The target is a bacterial glutaredoxin domain-containing protein.

Target sequence: MHMTGYKKIAVVTRLEIGCRISETDGLEIGMADIPIVYTLTVCPACDLLRETWRREGVDYEERRVDQSQDTLDEALDYGDSVPIILYPDGKVEIGFQGKTG

Starting nanobody, numbered sequentially along the chain: EVQLVESGGRLVRTGGSLRLSCAASGYTDSNYYDGWFRQAPGKEREVVAAITSSGGTTWYADSVKGRFTISRDNAKNTVYLQMNSLKPEDTAVYYCARLVRKSGGYYLSGFKLYWGQGTQVTVSS

Folding the sequences together gives this model.
Amino acid sequence: MHMTGYKKIAVVTRLEIGCRISETDGLEIGMADIPIVYTLTVCPACDLLRETWRREGVDYEERRVDQSQDTLDEALDYGDSVPIILYPDGKVEIGFQGKTG
Amino acid sequence: EVQLVESGGRLVRTGGSLRLSCAASGYTDSNYYDGWFRQAPGKEREVVAAITSSGGTTWYADSVKGRFTISRDNAKNTVYLQMNSLKPEDTAVYYCARLVRKSGGYYLSGFKLYWGQGTQVTVSS
Repeated sequence: MHMTGYKKIAVVTRLEIGCRISETDGLEIGMADIPIVYTLTVCPACDLLRETWRREGVDYEERRVDQSQDTLDEALDYGDSVPIILYPDGKVEIGFQGKTG
Repeated sequence: EVQLVESGGRLVRTGGSLRLSCAASGYTDSNYYDGWFRQAPGKEREVVAAITSSGGTTWYADSVKGRFTISRDNAKNTVYLQMNSLKPEDTAVYYCARLVRKSGGYYLSGFKLYWGQGTQVTVSS
């Protein structure tokens, strides 16, 4: 039963609390999955996201596309305008509060 | 083609100060910003500070805020990083970078990122 096509994330969870390696359907709640956000350092729309989520206590992983070509190439797979938000459930949002750039 | 050449990196003691310079040459219209990035051994490159082409807007990483100041002299086409109250954690290769966007665009596919060669800053205890 070698399987396929689903994330390795469930494998890394909580080895001390209890292993849940056979379930694939979201029973692994409490994973440290947080949004990933692609940004530019000088970017007013990105600043709005940064300030808003800082104030609201929302944790996220920022990936600045002006930091490396590899990061820029990653972002381009999802969109051509920043911020690009990758949610843990797989949804992709371009922009923040209707703003980009 | 834009070329960036950093200078000023050297060994300094904890608590010391240092000023880095980035001399830019080559054609660029005004649709760009410049930044200083750094990479410590075994770590990913991280942004330190950034400044718009006019100098009207700056950004700083939390780890350097209040200690580092980015500035520019457009008559000399040069960007500076004044580093004060240096700590061993500031030890890294510092890179100057320029992000140039093509006219009229905010699109990632339309910009170009230029890097200097890097200059070593070492802060001893």

Every structure here is predicted, and every verdict on binding is computed from those structures rather than measured.

The first variant combines T52P and L108G. The binder's Thr52, in CDR2, grazes target Val42. Its Leu108, in CDR3, nestles among target Leu40, Leu72, Leu76, Asp80 and Val82, with backbone hydrogen bonding to Asp80. What's this pair likely to do to binding?

Prediction: Likely diminish it greatly. No reliable bound arrangement emerges. Glycine removes a hydrophobic side chain and proline constrains the backbone, so either could be responsible.

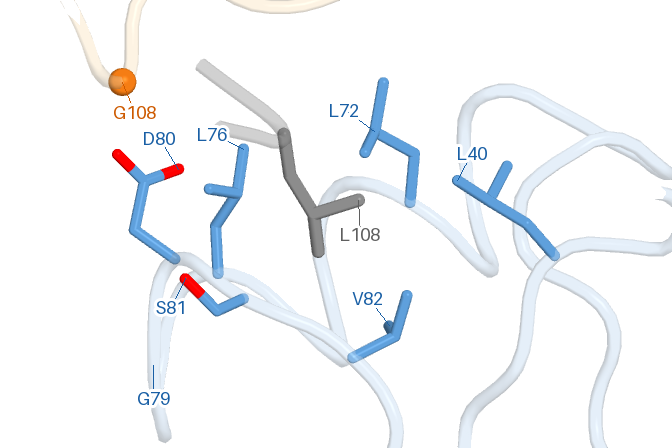
L108G overlaid on the earlier pose near target Leu72, Leu76 and Asp80, with the old side chain gray, the new orange and target residues blue. Dashes in these pictures mark polar contacts in a single prediction; the discussion ignores those that don't recur across predictions.

T52I and L108Y put larger side chains at the same binder positions, facing target Val42 and the Leu72/Leu76 patch respectively. Would they be worth keeping?

Prediction: No, predicted binding declines sharply. The binder cannot be placed with confidence. Tyrosine may crowd the patch, though isoleucine could also contribute.

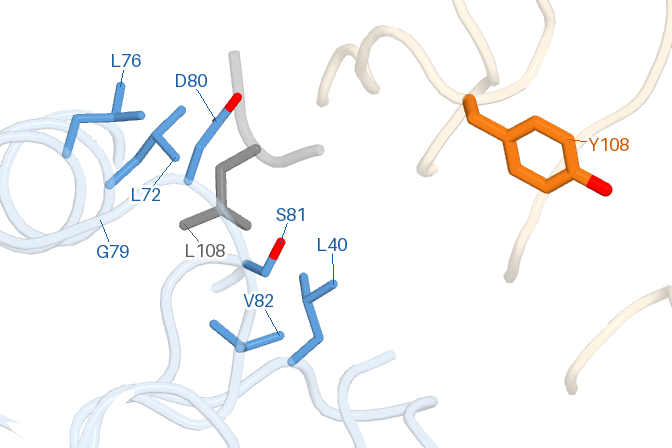
L108Y overlaid on the earlier pose near target Leu72, Leu76 and Val82.

Y107R replaces a CDR3 tyrosine that rests against target Asp80. How would you characterise its impact on the bound state?

Prediction: The modelled bound state is essentially unaltered. Arginine also rests against Asp80, with no evident benefit from the opposite charges. The starting design stays.

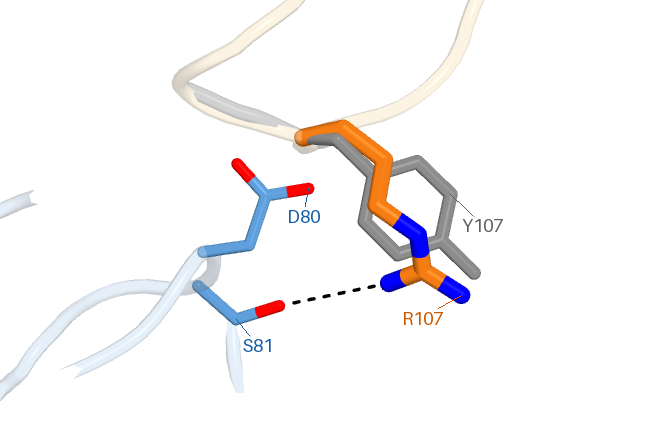
Y107R beside target Asp80 and Ser81.

Next come Y33H and L113V. In CDR1, Tyr33 contacts target Val42 and hydrogen-bonds to Asp66, which CDR3's Leu113 also touches. Is this variant a poorer binder than the best design so far?

Prediction: Yes, it is expected to be far poorer. No convincing complex forms in the model, perhaps because both shorter side chains lose their reach to target Asp66.

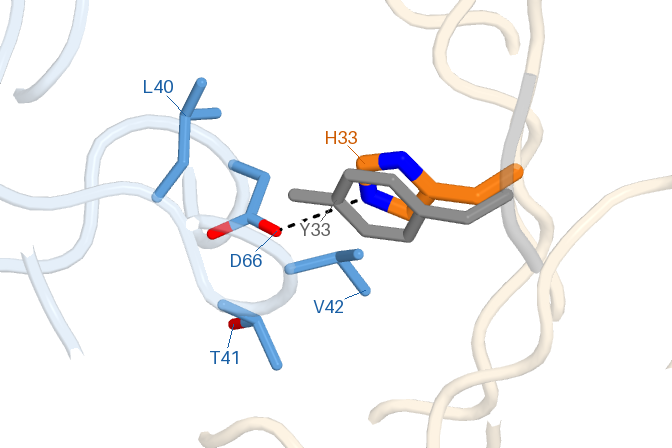
Y33H beside target Thr41, Val42 and Asp66.

L99V shortens a CDR3 leucine touching target Asp66, while L108D makes the leucine at the Leu72/Leu76 patch acidic. Do they give better affinity?

Prediction: No, poorer predicted affinity. Binder Val99 still touches Asp66, but Asp108 finds no lasting partner, and other binder contacts with target Arg64 and Asp80 disappear. A negative charge probably suits neither the hydrophobic patch nor its acidic neighbour.

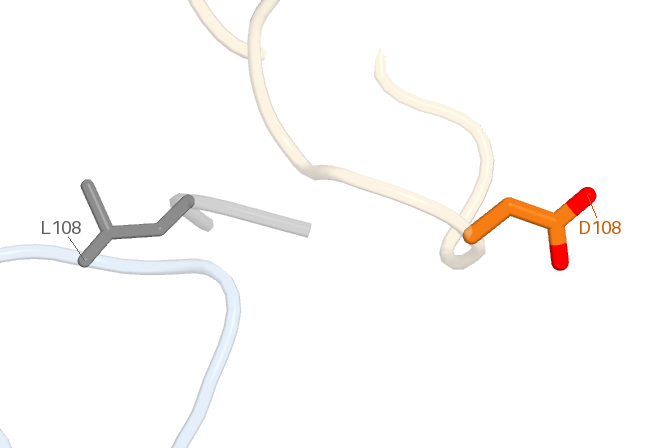
L108D, with the old binder overlaid on the new pose.

F111L swaps a CDR3 phenylalanine lying against target Leu40 for leucine. What's that likely to do to binding?

Prediction: Likely enhance it. The leucine keeps target Leu40 and also reaches Leu72, suggesting that a branched side chain fits between loop and helix better than a flat ring. F111L is carried forward.

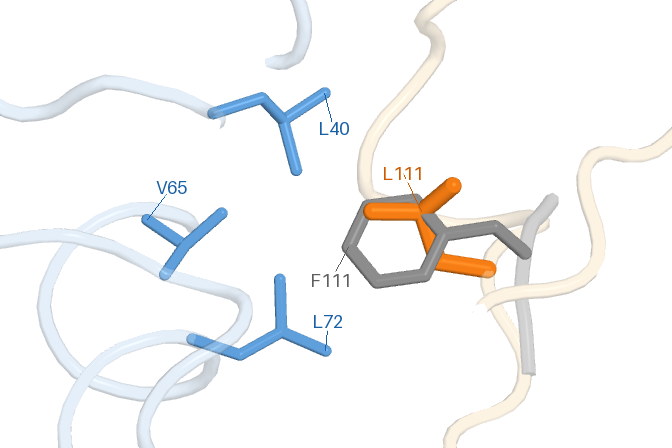
F111L among target Leu40, Val65 and Leu72.

Y106M and L108N both alter CDR3, where Tyr106 touches target Gly101 and Leu108 now sits against target Leu72, Leu76, Asp80 and Val82. If adopted, would they be worth keeping?

Prediction: No, computed binding falls steeply. The binder's placement becomes uncertain. Polar asparagine is plausibly a poor match for the patch, but its effect cannot be separated from methionine's.

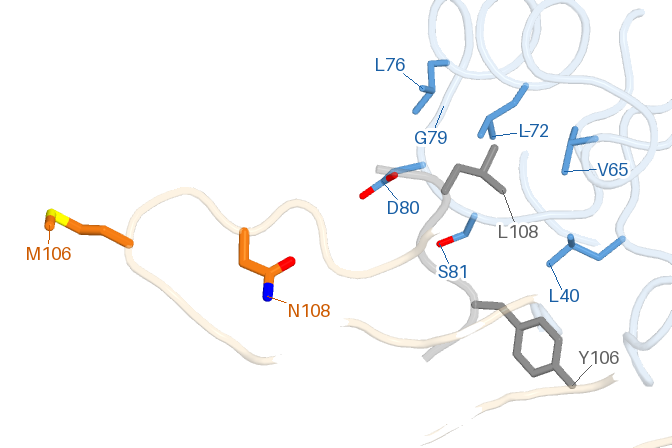
L108N and Y106M overlaid on the earlier pose near target Leu40, Leu72, Leu76 and Asp80.

S109R replaces a CDR3 serine that hydrogen-bonds to target Asp80 through both side chain and backbone. What is its impact on the bound state?

Prediction: Modelled stability stays about the same. Arginine keeps the backbone bond and trades the side-chain bond for contact with target Leu76, apparently an even exchange. Serine stays.

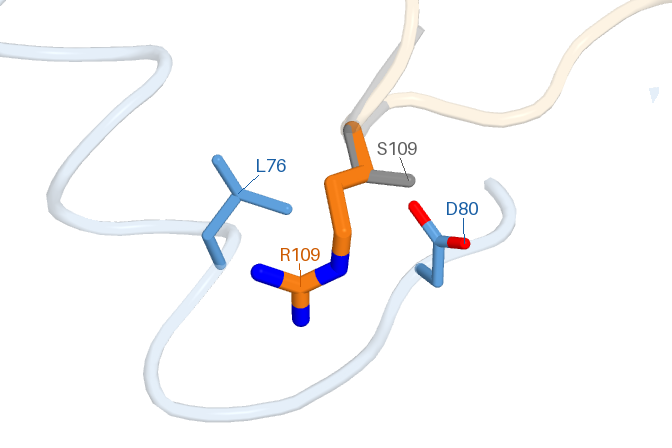
S109R beside target Leu76 and Asp80.

Y107N puts a small amide in place of the binder tyrosine resting on target Asp80. Is this a poorer binder than the best design so far?

Prediction: No, a roughly equivalent one in the model. Asparagine keeps the contact and adds a hydrogen bond to Asp80, which may merely replace bonds to water. It is not adopted.

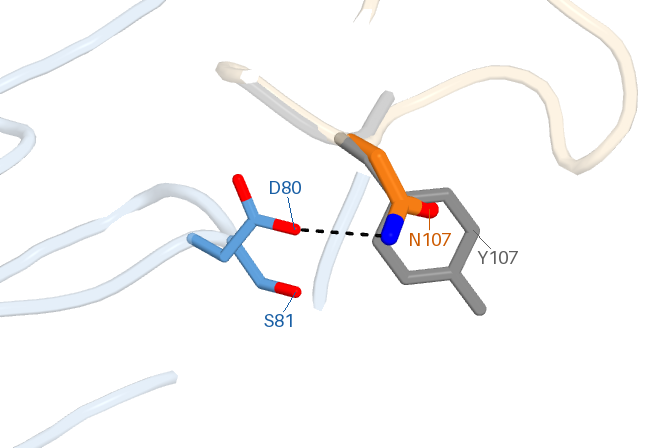
Y107N beside target Asp80 and Ser81.

L108K changes only the binder leucine lying among target Leu72, Leu76, Asp80 and Val82. Does lysine give better affinity?

Prediction: No, far poorer predicted affinity. No dependable pose is found, and this time position 108 alone accounts for it. Burying a charge among hydrophobic residues probably costs more than attraction to Asp80 can repay.

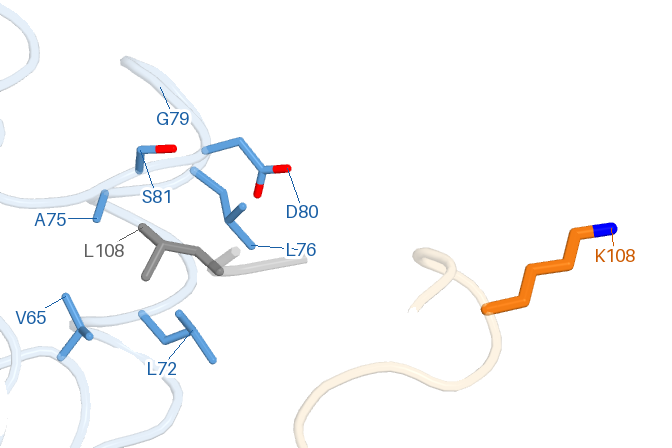
L108K overlaid on the earlier pose near target Leu72, Leu76 and Asp80.

L99V and Y107R now come together, changing the binder leucine at target Asp66 and the tyrosine at target Asp80. What are they likely to do to binding?

Prediction: Likely enhance it. Binder Val99 only brushes Asp66, Arg107 stays against Asp80, and binder Tyr106 gains contact with target Pro44. CDR3 may settle more comfortably. Y107R alone was neutral in an earlier design, which hints at valine or the combination. Both are carried forward.

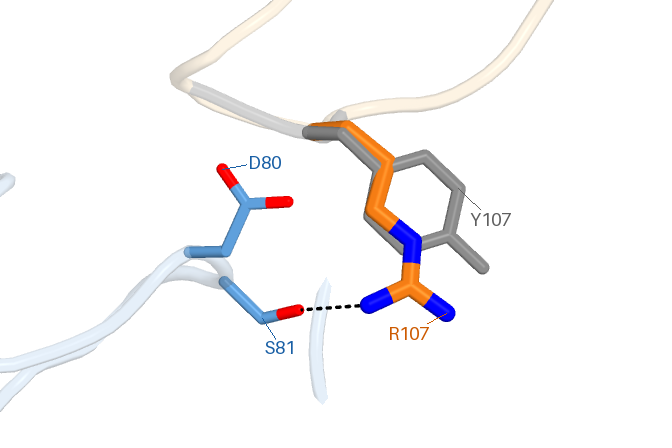
Y107R near target Asp80 and Ser81.

Y33R replaces the binder tyrosine that touches target Val42 and bonds to Asp66, while V99A trims the valine brushing Asp66. Would these be worth keeping?

Prediction: No, predicted binding drops heavily. Arginine hardly reaches Val42, and alanine makes no consistent contact. Binder Tyr106 also loses target Pro44, and binder Leu111 loses target Leu40, suggesting that the loosening spreads.

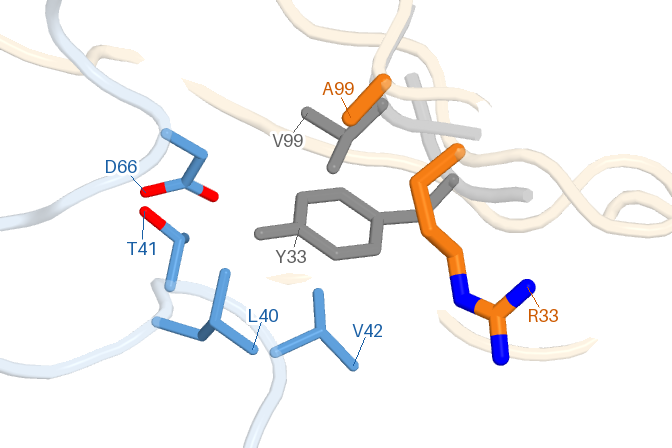
Y33R and V99A near target Leu40, Val42 and Asp66.

W59K replaces a CDR2 tryptophan lying against target Thr41 and Arg64, and V99Y enlarges the valine near target Asp66. How does the bound state respond?

Prediction: It is destabilised in the model. Lysine keeps Thr41 and forms a salt bridge with target Asp47, while tyrosine presses against Asp66. These gains seem not to repay the loss of tryptophan's contact with Arg64 and binder Leu111's with target Leu40.

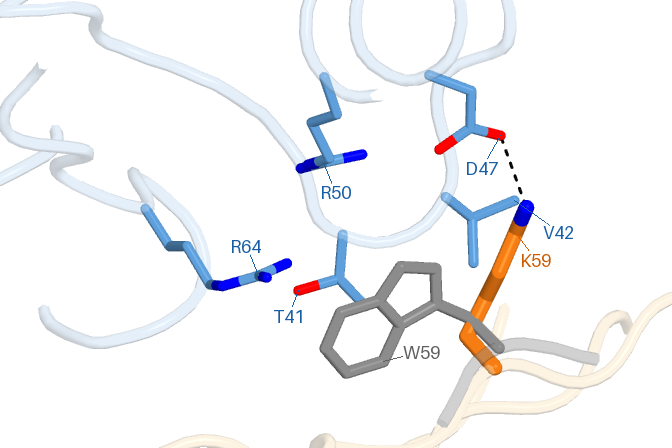
W59K among target Thr41, Asp47 and Arg64.

L108Y and L111T change the binder leucines that share target Leu72, the first also touching Leu76, Asp80 and Val82, the second Leu40. Is this variant a poorer binder?

Prediction: Yes, it is predicted to be much poorer. Tyrosine spreads onto target Ala75, Gly79, Ser81 and Ile84, hydrogen-bonding to the Ala75 and Gly79 backbones. However, threonine loses Leu40. At target Asp80, binder Arg107 loses contact and Ser109 trades its backbone bond for packing. The bulky ring may displace its neighbours, so added contacts need not mean a better fit.

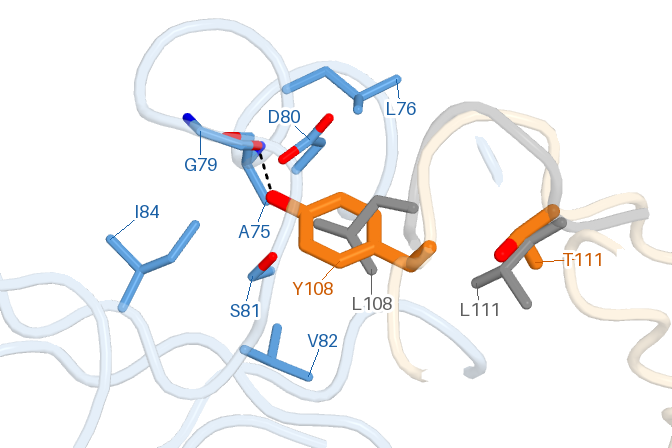
L108Y and L111T with target Ala75, Leu76, Gly79, Asp80 and Ile84.

Y33K and Y106E put charges in place of binder tyrosines. The first engages target Val42 and Asp66, and the second now touches target Leu40, Pro44 and Gly101. Does affinity improve?

Prediction: No, computed affinity is far poorer. Lysine keeps Val42 but makes no bond to Asp66, and glutamate retains only Gly101. The rings probably supply a shape that flexible, charged chains cannot.

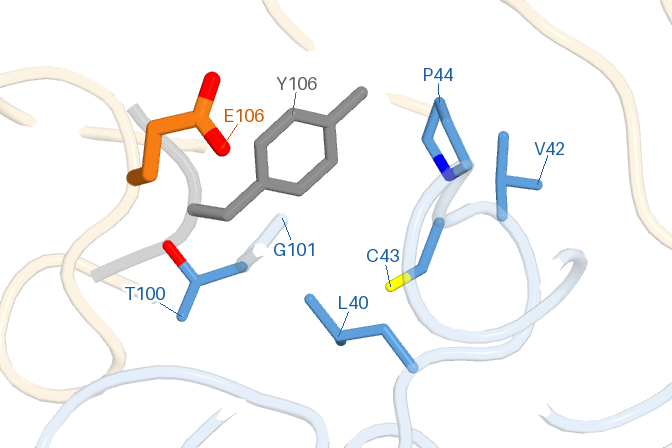
Y106E near target Leu40, Pro44 and Gly101.

S54D changes a CDR2 serine with no stable target contact, and R101F changes a CDR3 arginine that skims target Val42. What's the likely effect on binding?

Prediction: Likely an enhancement. Phenylalanine settles against target Leu40, and binder Val47 gains target Thr41, while aspartate remains unengaged. Added hydrophobic packing is a plausible cause, though neither mutation is tested alone. Both are carried forward.

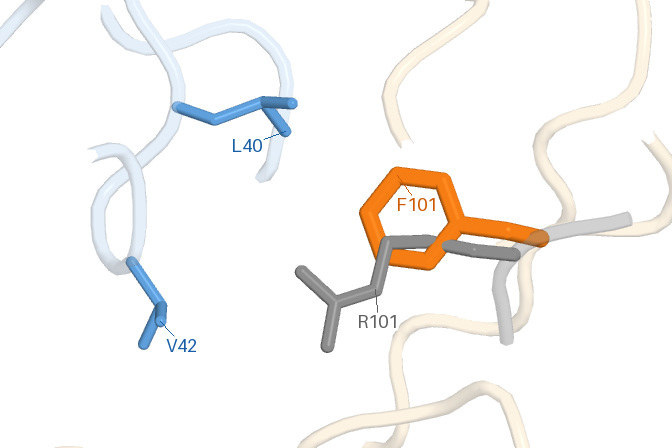
R101F beside target Leu40 and Val42.

T52S trims the binder threonine grazing target Val42, and L111R replaces the leucine between target Leu40 and Leu72. Would they be worth adopting?

Prediction: No, modelled binding declines severely. Serine still grazes Val42, but arginine leaves both leucines to bond with the backbone of target Val65. Binder Thr57 and Tyr106 gain Val42, yet binder Tyr33 loses a bond to target Thr41, and framework Phe37 loses target Asp66 and Gln67. A charge at this hydrophobic spot may shift the whole interface.

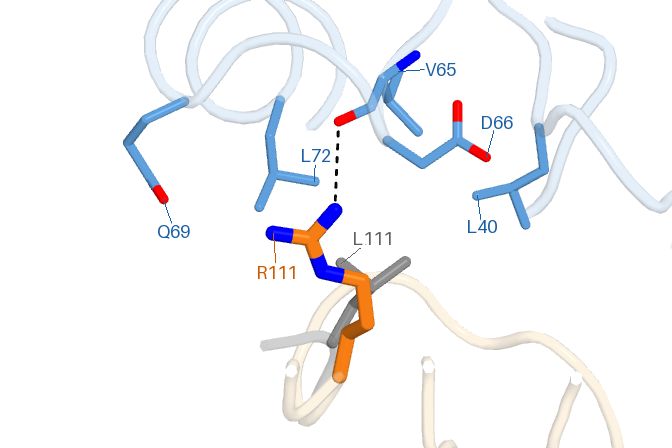
L111R among target Leu40, Val65, Asp66 and Leu72.

Y33D replaces the binder tyrosine that touches target Val42 and hydrogen-bonds to Asp66 and the Thr41 backbone. How would you characterise its impact on the bound state?

Prediction: The modelled bound state is destabilised. Aspartate keeps Val42 but neither bond, probably because it is too short and shares Asp66's charge. Binder Val99 and Leu108 gain contact with target Asp66 and Val65 respectively, while binder Phe37 loses Asp66 and Leu111 loses target Leu40.

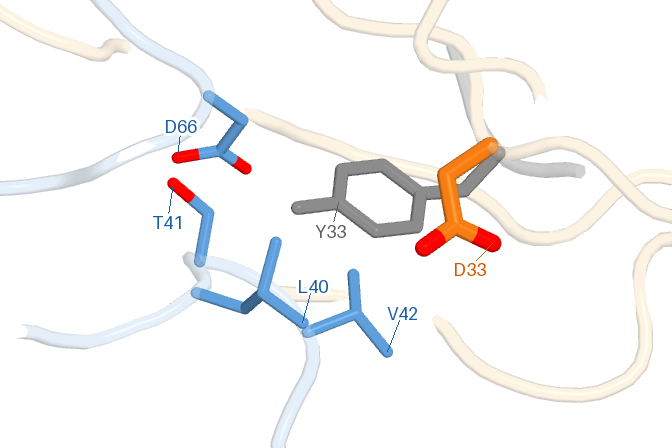
Y33D near target Thr41, Val42 and Asp66.

The best design overall carries S54D, L99V, R101F, Y107R and F111L. It is predicted to bind far better than the starting nanobody, with a confidently modelled interface.

Final sequence: EVQLVESGGRLVRTGGSLRLSCAASGYTDSNYYDGWFRQAPGKEREVVAAITSDGGTTWYADSVKGRFTISRDNAKNTVYLQMNSLKPEDTAVYYCARVVFKSGGYRLSGLKLYWGQGTQVTVSS

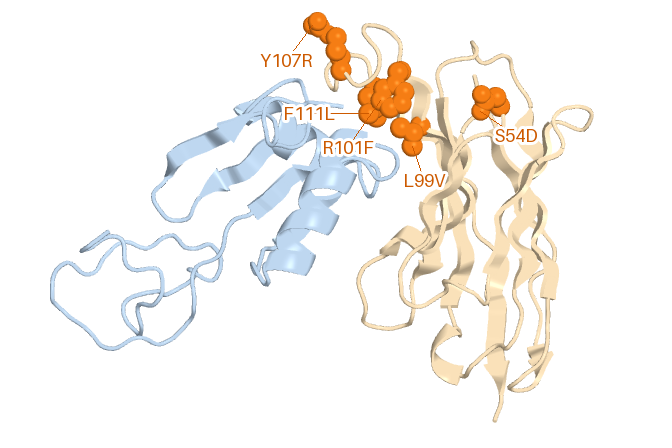
The final complex, with the target pale blue, the binder pale orange and side chains that differ from the start as orange spheres.

The predictions favor a binder that covers the target's hydrophobic surface with well-fitting nonpolar side chains. That means leucine at binder position 108 against target Leu72, Leu76 and Val82, and leucine at 111 bridging target Leu40 and Leu72. Phenylalanine at 101 and valine at 99 also appear suitable, though each arrives with another mutation.

Polar contacts frame this core. Target Asp80 bonds to the binder backbone at 108 and 109, while the side chains at 107 and 109 tolerate the swaps tried. Binder position 33 favors tyrosine, which combines packing on target Val42 with hydrogen bonds to Thr41 and Asp66. The favored design also keeps its aromatic Trp59 and Tyr106, with its Phe37, Arg45, Val47, Leu113 and Trp115 lining the target's Arg64 to Ser68 stretch.

The predictions argue against charged residues at binder positions 33 and 108, and probably 111. Every variant that replaces Tyr33 or Leu108 fares worse, and a new hydrogen bond or salt bridge does not appear to make up for disturbed packing.